The binder covered a surface of a putative pre-16S rRNA nuclease from Synergistales formed by two helices, a neighbouring strand and nearby loops. All structures and outcomes described here came from computation, and none was measured.

Target sequence: MSRILALDIGSKRIGVAVSDPLGCFAQGIGFIPMNKSWFNKLDEYVASLNITMLLVGYPLRTNGSPGPEAEKIKGIAQELKERYPHLSLELWDERFTTAIAQQVLLEGNVSRKKRKNKVDQLAAALILQNYLDHTRGV

Starting binder, a three-helix miniprotein: SYEELLYEIRKSLFIEFALRYMLGGGPEEPRDVLRRIFREILREHGLDGLSEEEREALYREVIAKMPEFTRELYEEVGERYQ

Modelled complex:
Amino acid sequence: MSRILALDIGSKRIGVAVSDPLGCFAQGIGFIPMNKSWFNKLDEYVASLNITMLLVGYPLRTNGSPGPEAEKIKGIAQELKERYPHLSLELWDERFTTAIAQQVLLEGNVSRKKRKNKVDQLAAALILQNYLDHTRGV
Amino acid sequence: SYEELLYEIRKSLFIEFALRYMLGGGPEEPRDVLRRIFREILREHGLDGLSEEEREALYREVIAKMPEFTRELYEEVGERYQ
């Protein structure tokens, strides 16, 4: 079963999510600290989960133009293509994932204190789920 | 209306699935999680008296449009930021 691994690349850590074996649903599975060894931790996820595709969140402004981090993310994506030449890689629109995460947590009656911590936990999964819903619903 | 009911069911299903599956946790099969949540939602809407056949038909109708529902949710959020 081929799986998609999604990365929400931040300044302090990378959120990680994976698709279920049938490619329908996304689940957050952890974080990688942003440090000099983060590719090594990513290797562990790729090796253990039968990954065939990397999905990388792409920072767009609300109007759809590339955001301030877009060139950095493109550079990282190129490094990932070189490290994992056997995986396909796509950049995917990450606009509004924080807003959706906050709405989910608020309507699910998650306390304000807990919401702060859980928005980041949901972000990678929401990026991946949005991708799955767009590619499967077509 | 029936359309409003479907919207509320899909919204509740999306929210609870995000909380119980997408946030991470155990290795539970996601379709089992969805079905469990769906039965809880039916109970909350006073629909726990449906036959098994009726519940399954409603579940399939709800699930069939979940990808479209989530895409529309993102578009709705995008409109609010314009």

Each mutant was compared with the parent, the best design up to that point. All mutations were in the binder.

Leu23Phe/Leu34Lys/Arg71His altered three contact sites: Leu23 lay against target Lys118, Gln121 and Leu122, Leu34 against target Phe25, and Arg71 against target His134, with a hydrogen bond to the Asp133 backbone. Computed binding went down sharply. Phe23 shifted toward target Leu105 and Val110, Lys34 only grazed Phe25, and His71 held no contact. Binder Arg31 also lost its salt bridge to target Asp20, so the cost was probably spread over several sites.

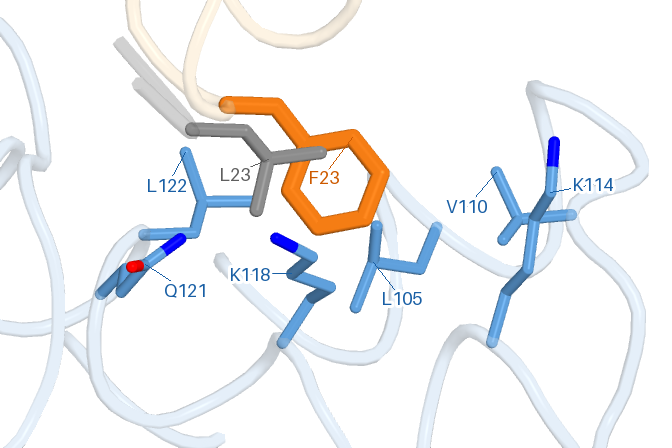
Leu23Phe near target Leu105, Val110, Lys118 and Leu122, with the old side chain gray, the new one orange and target residues blue. Each close-up shows one of several predicted models, with close polar atoms joined by dashes; some don't hold up in repeat predictions, and the text doesn't count them.

Tyr21Gln/Tyr74His/Tyr81Phe replaced three tyrosines. Tyr21 covered target Phe25, Ala26 and Gln27; Tyr74 met target Ile100 and Asn130 and hydrogen-bonded to the Leu126 backbone; Tyr81 touched target Thr62, Phe96 and Ala99. Predicted affinity fell steeply. Gln21 hardly reached the strand, His74 kept only Ile100, and Phe81 lost Thr62. The smaller polar residues at 21 and 74 likely buried too little surface.

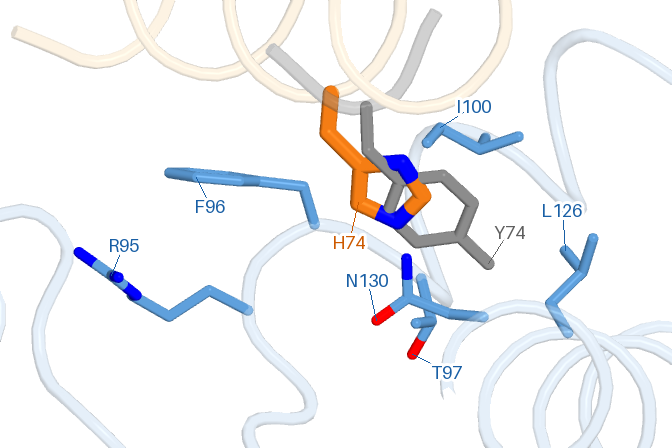
Tyr74His beside target Ile100, Leu126 and Asn130.

In Phe14Arg/Phe17Tyr/Ala18Asn, the old Phe14 rested on target Ile100 and Val104, Phe17 rested on target Phe25, and Ala18 brushed target Val104 and Leu122. The mutant was predicted to bind much more weakly. Tyr17 added a hydrogen bond to the target Ala26 backbone and Asn18 met Val104, but Arg14 had no stable partner. A charged side chain was probably a poor cover for that hydrophobic patch.

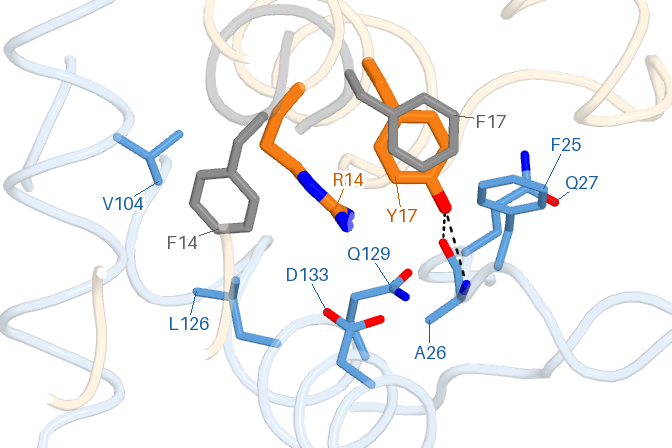
Phe14Arg and Phe17Tyr with target Phe25, Ala26 and Val104.

Leu19His/Tyr74Trp/Val77Tyr enlarged Leu19, which skimmed target Leu105, Gly108 and Val110, along with Tyr74 at target Ile100 and Asn130 and Val77 at target Phe96 and Ile100. It was inferior by the score. His19 and Trp74 both packed, and Tyr77 hydrogen-bonded to target Glu107. However, the bond to the Leu126 backbone went, and binder Leu73 left Ile100, perhaps crowded out by the larger rings.

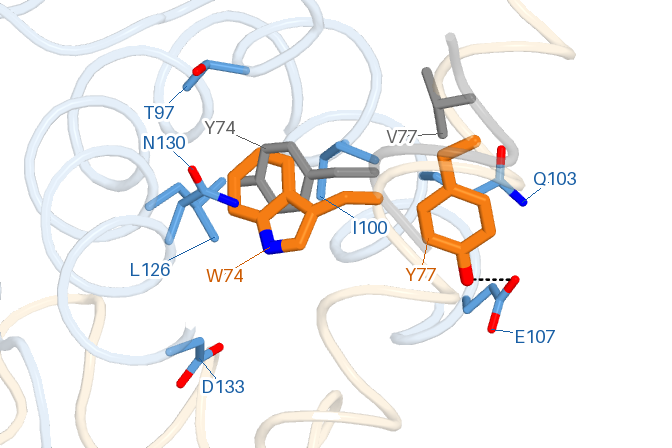
Tyr74Trp and Val77Tyr around target Ile100, Gln103, Glu107 and Leu126.

Phe14Gln/Phe17Leu/Leu73Phe changed Phe14 and Leu73, which shared target Ile100, and Phe17, which sat on target Phe25. Computed binding dropped heavily, and the binder could not be placed reliably. Removing two aromatic contacts was a plausible cause, though the added bulk at 73 could also have contributed.

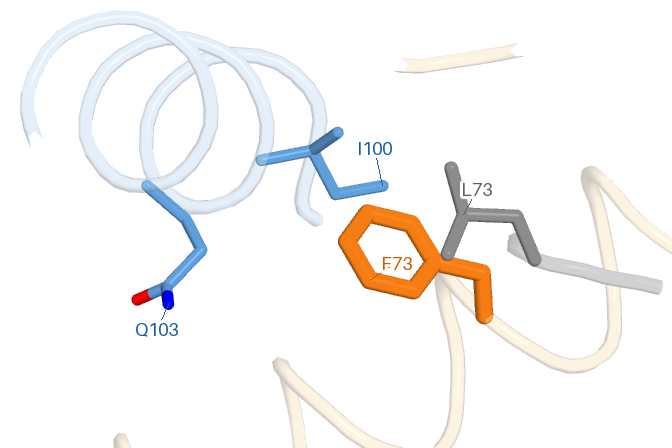
Leu73Phe next to target Ile100 and Gln103.

Lys11Tyr/Gly24Pro/Glu75Arg came next. Lys11 formed a salt bridge with target Glu107, Gly24 was only marginally in contact with target Gln27 and Gly28, and Glu75 had no lasting partner. Predicted affinity rose, and this mutant became the parent. Tyr11 lay against Glu107 and hydrogen-bonded to it and to target Gln103. Pro24 fitted against target Gly28, Ile29 and Gln121, while Arg75 stayed clear. Either new contact might have helped, and proline may also have stiffened the loop.

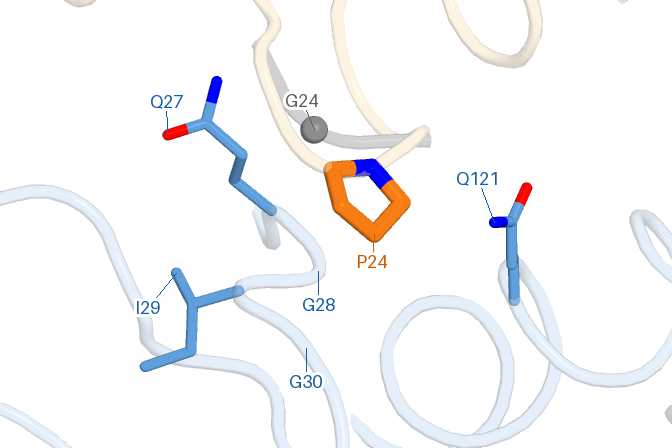
Gly24Pro against target Gly28, Ile29 and Gln121.

Thr70Ser/Tyr74Phe/Tyr81Asn trimmed the third helix. Thr70 hydrogen-bonded to target Asp133, Tyr74 now packed between target Ile100, Leu126 and Asn130 while bonding to the Leu126 backbone, and Tyr81 touched target Ala99. The mutant was superior by the score and was carried forward as the parent. Ser70 preserved its bond, Phe74 kept the packing without the hydrogen bond, and Asn81 drew away from Ala99. These contacts did not explain the gain.

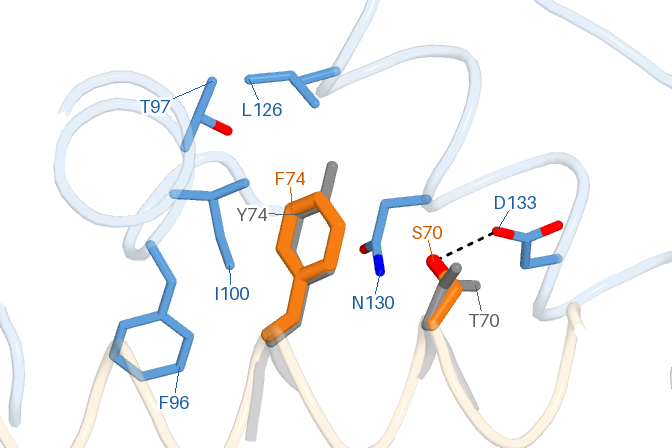
Tyr74Phe and Thr70Ser with target Ile100, Leu126, Asn130 and Asp133.

In Met22Val/Leu34Pro/Leu73Phe, the old Met22 paired its backbone with target Gly28 and laid its side chain across target Ala125, Leu126 and Gln129. Leu34 met target Phe25, and Leu73 grazed target Ile100. The combination was expected to reduce affinity greatly, and no dependable arrangement emerged. Valine probably lacked methionine's reach, and proline may have distorted the second helix.

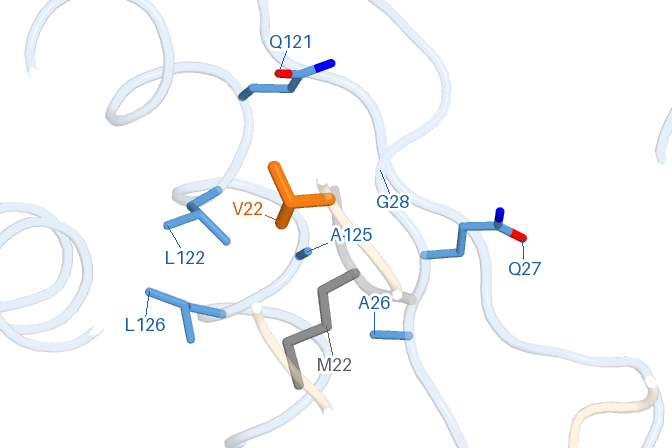
Met22Val near target Gly28, Ala125 and Leu126.

Pro24Gly/Ile41Val/Phe74Tyr reverted Pro24, at target Gly28, Ile29 and Gln121, and Phe74, at target Ile100, Leu126 and Asn130; Ile41 lay off the interface. Computed binding was essentially unchanged, and the parent stayed. Gly24 gave up the proline's packing, Tyr74 regained its bond to the Leu126 backbone, and binder Leu23 recovered target Lys118. Either these effects were small or they cancelled.

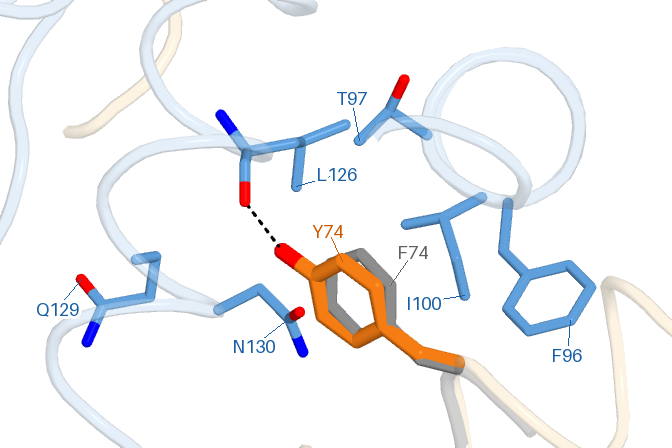
Phe74Tyr among target Ile100, Leu126 and Asn130.

Pro24Gly/Met66Phe/Phe74Tyr paired the same two reversions with a change at Met66, which had no steady contact. Predicted affinity again held level, and the parent was retained. Phe66 stayed off the target, and the other contacts shifted as before. Pro24 thus appeared dispensable, which pointed tentatively to Tyr11 as the source of the gain seen when the two arrived.

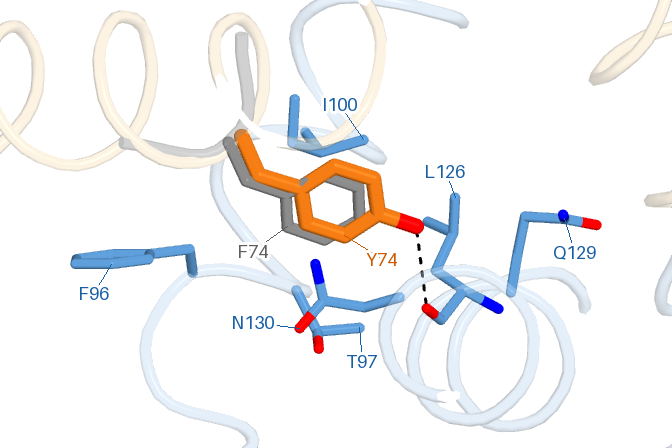
Phe74Tyr with target Phe96, Ile100, Leu126 and Asn130.

Phe17Gln/Tyr21Phe/Gly78Arg altered Phe17 and Tyr21, both on target Phe25, and Gly78, at the fringe of target Phe96. Predicted affinity fell a long way. Gln17 kept Phe25 and bonded to target Gln129, but Phe21 lost its packing along the strand, showing only a backbone bond to target Gly28. Arg78 reached Phe96 but came close to target Arg95. Lost packing and charge repulsion were both plausible costs.

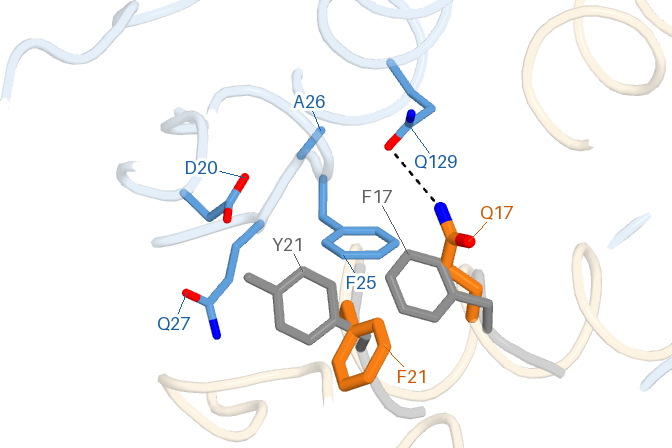
Tyr21Phe and Phe17Gln near target Phe25, Ala26, Gln27 and Gln129.

Phe17Tyr/Pro24Tyr/Phe74Leu changed the residues facing target Phe25, the Gly28 region and Leu126, respectively. This mutant was far inferior by the score. Tyr17 scarcely met Phe25, and Tyr24 swung toward target Val110 and Lys118 without settling there. Leu74 lay on target Phe96, Thr97 and Ile100, leaving Leu126 and Asn130. An aromatic ring seemed necessary to span the two target helices here.

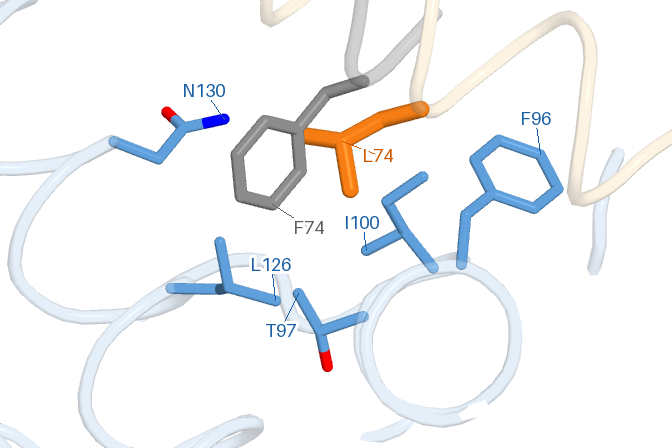
Phe74Leu among target Phe96, Thr97, Ile100 and Leu126.

Met22Phe/Pro30Ile/Ser70His replaced Met22 at target Ala125, Leu126 and Gln129, Pro30 at target Asp20 and Phe25, and Ser70, the hydrogen-bond partner of target Asp133. Computed binding went down drastically, with no trustworthy placement of the binder. All three side chains were larger and may not have fitted; a rigid ring in particular might not follow methionine's flexible path.

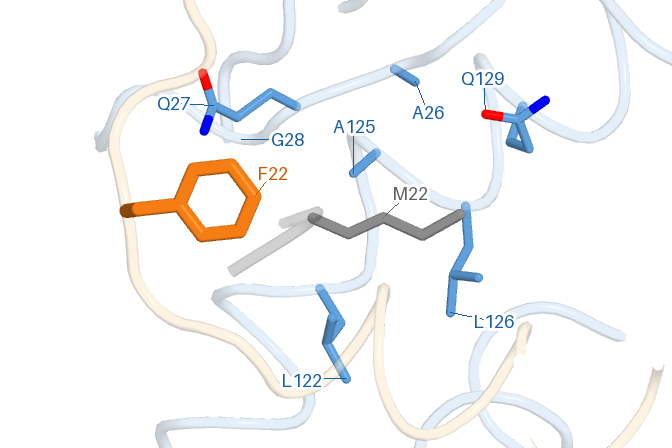
Met22Phe, superimposed on the parent's pose, near target Ala125, Leu126 and Gln129.

In Tyr21Phe/Pro24Phe/Gly78Glu, the old Tyr21 spanned target Phe25 to Gln27, Pro24 sat on target Gly28, Ile29 and Gln121, and Gly78 bordered target Phe96. The mutant was predicted to bind far more weakly. Phe21 held Gln27 but lost Phe25 and Ala26, Phe24 made only a backbone bond to Gln27, and Glu78 touched Phe96. Both Phe21 mutants had now lost Phe25, hinting that the tyrosine hydroxyl helped position the ring.

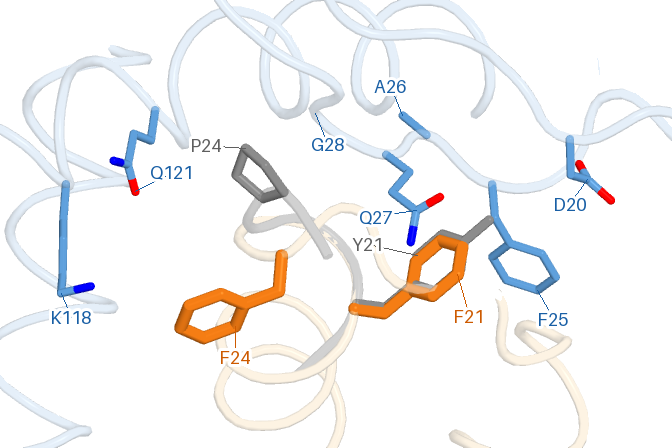
Tyr21Phe and Pro24Phe along target Phe25, Ala26, Gln27 and Gly28.

Tyr11Arg/Met22Glu/Arg71Met removed Tyr11 from target Gln103 and Glu107, Met22 from its site by target Leu126, and Arg71 from target Asp133 and His134. Predicted affinity plunged, and the binder's position became uncertain. Arginine could in principle pair with Glu107, as lysine had, so a charge in the largely nonpolar Met22 site was the likelier problem.

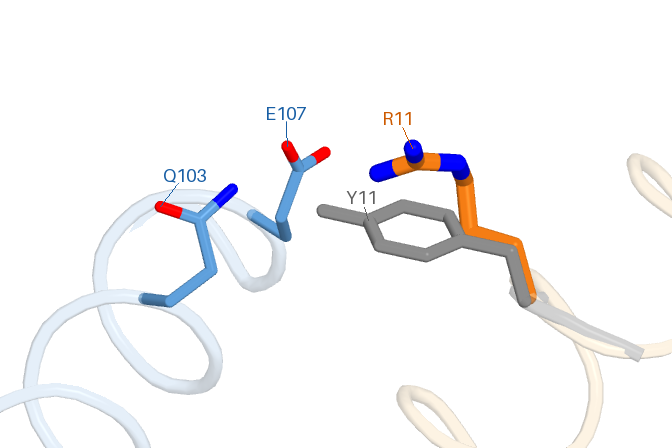
Tyr11Arg, overlaid on the parent's pose, with target Gln103 and Glu107.

Leu19Val/Leu23Glu/Phe74Ile exchanged three hydrophobic contacts: Leu19 with target Val104, Leu23 with target Leu122, and Phe74 with target Ile100, Leu126 and Asn130. It was expected to reduce affinity substantially. Glu23 formed a salt bridge with target Lys118, but Val19 loosened, Ile74 reached only target Phe96 and Ile100, and binder Arg31 lost target Asp20. The new ion pair apparently could not repay those losses.

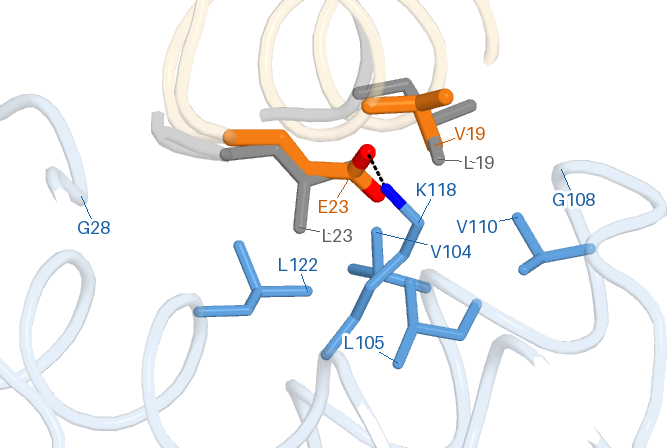
Leu23Glu and Leu19Val near target Val104, Lys118 and Leu122.

Leu73Met/Phe74Ala/Asn81Pro changed Phe74, between target Ile100 and Leu126, and two residues that only skirted target Ile100 and Ala99. Computed binding went down. Ala74 made glancing contacts, Met73 and Pro81 made none, and binder Ser70 lost its bond to target Asp133. Removing the ring likely left a gap. The decline was milder than in the Leu74 and Ile74 mutants, suggesting that their other mutations had mattered too.

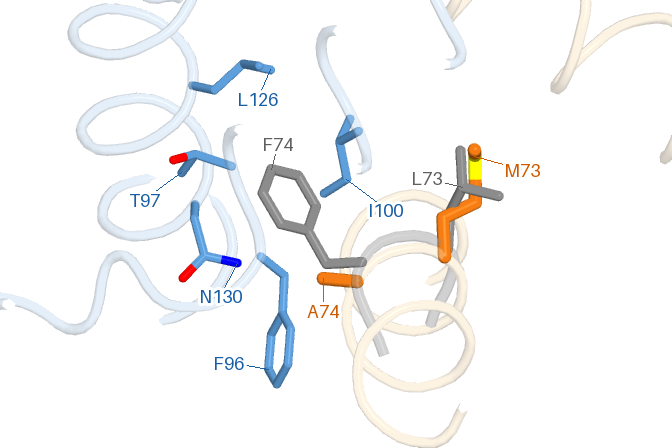
Phe74Ala and Leu73Met near target Phe96, Ile100 and Asn130.

Tyr21Asn/Gly25Lys/Phe74Thr replaced Tyr21 on the target strand, Gly25 at the edge of target Gln27 and Gly28, and Phe74 between the target helices. The mutant ranked far below the parent by the score. Asn21 bonded to the target Ala26 backbone, Lys25 lay on Gln27, and Thr74 met only target Phe96 and Ile100. Binder Arg31 lost its salt bridge. Small polar residues again seemed unable to replace the two rings.

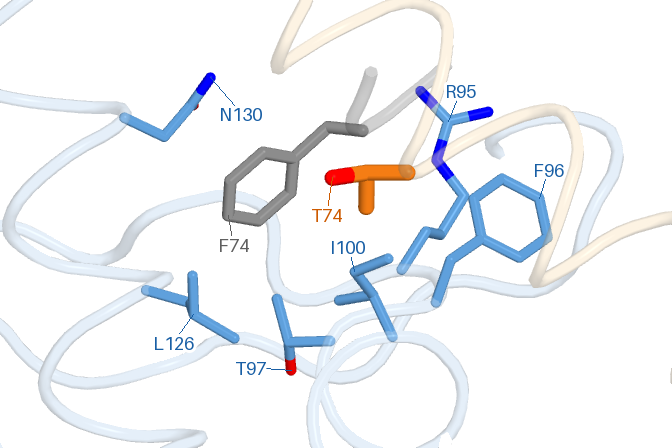
Phe74Thr with target Phe96, Ile100, Leu126 and Asn130.

The best design overall carried Lys11Tyr/Gly24Pro/Thr70Ser/Tyr74Phe/Glu75Arg/Tyr81Asn. It was predicted to bind much more tightly than the start, with a confidently modelled interface.

Final binder: SYEELLYEIRYSLFIEFALRYMLPGGPEEPRDVLRRIFREILREHGLDGLSEEEREALYREVIAKMPEFSRELFREVGERNQ

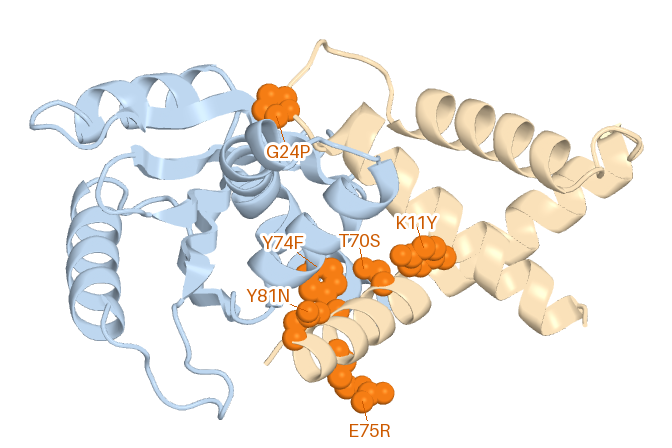
The final complex, with the target pale blue, the binder pale orange and side chains that differ from the start as orange spheres.

Because mutations came in threes, the preferences at single positions remained inferences. The predictions favored a hydrophobic core with aromatic anchors. Target Phe25 was best surrounded by binder Phe17, Tyr21, Pro30 and Leu34. Target Ile100 and Val104 suited the nonpolar Phe14, Ile15, Leu19 and Val77. Position 22 favored a slender, flexible methionine reaching target Ala125, Leu126 and Gln129, next to Leu23 on target Leu122. Position 74 favored phenylalanine or tyrosine bridging target Ile100, Leu126 and Asn130.

Around that core, the predictions favored Tyr11 at target Gln103 and Glu107, Arg31 at target Asp20, and a small hydroxyl side chain at 70 together with Arg71 at target Asp133. Position 24 accepted proline or glycine, and 81 needed no ring. They disfavored designs with charges at the hydrophobic sites 14, 22, 23 and 34, large rings at 23 and 24, any tested replacement of Tyr21 or Met22, or a smaller residue at 74, even when new hydrogen bonds or a salt bridge came in exchange.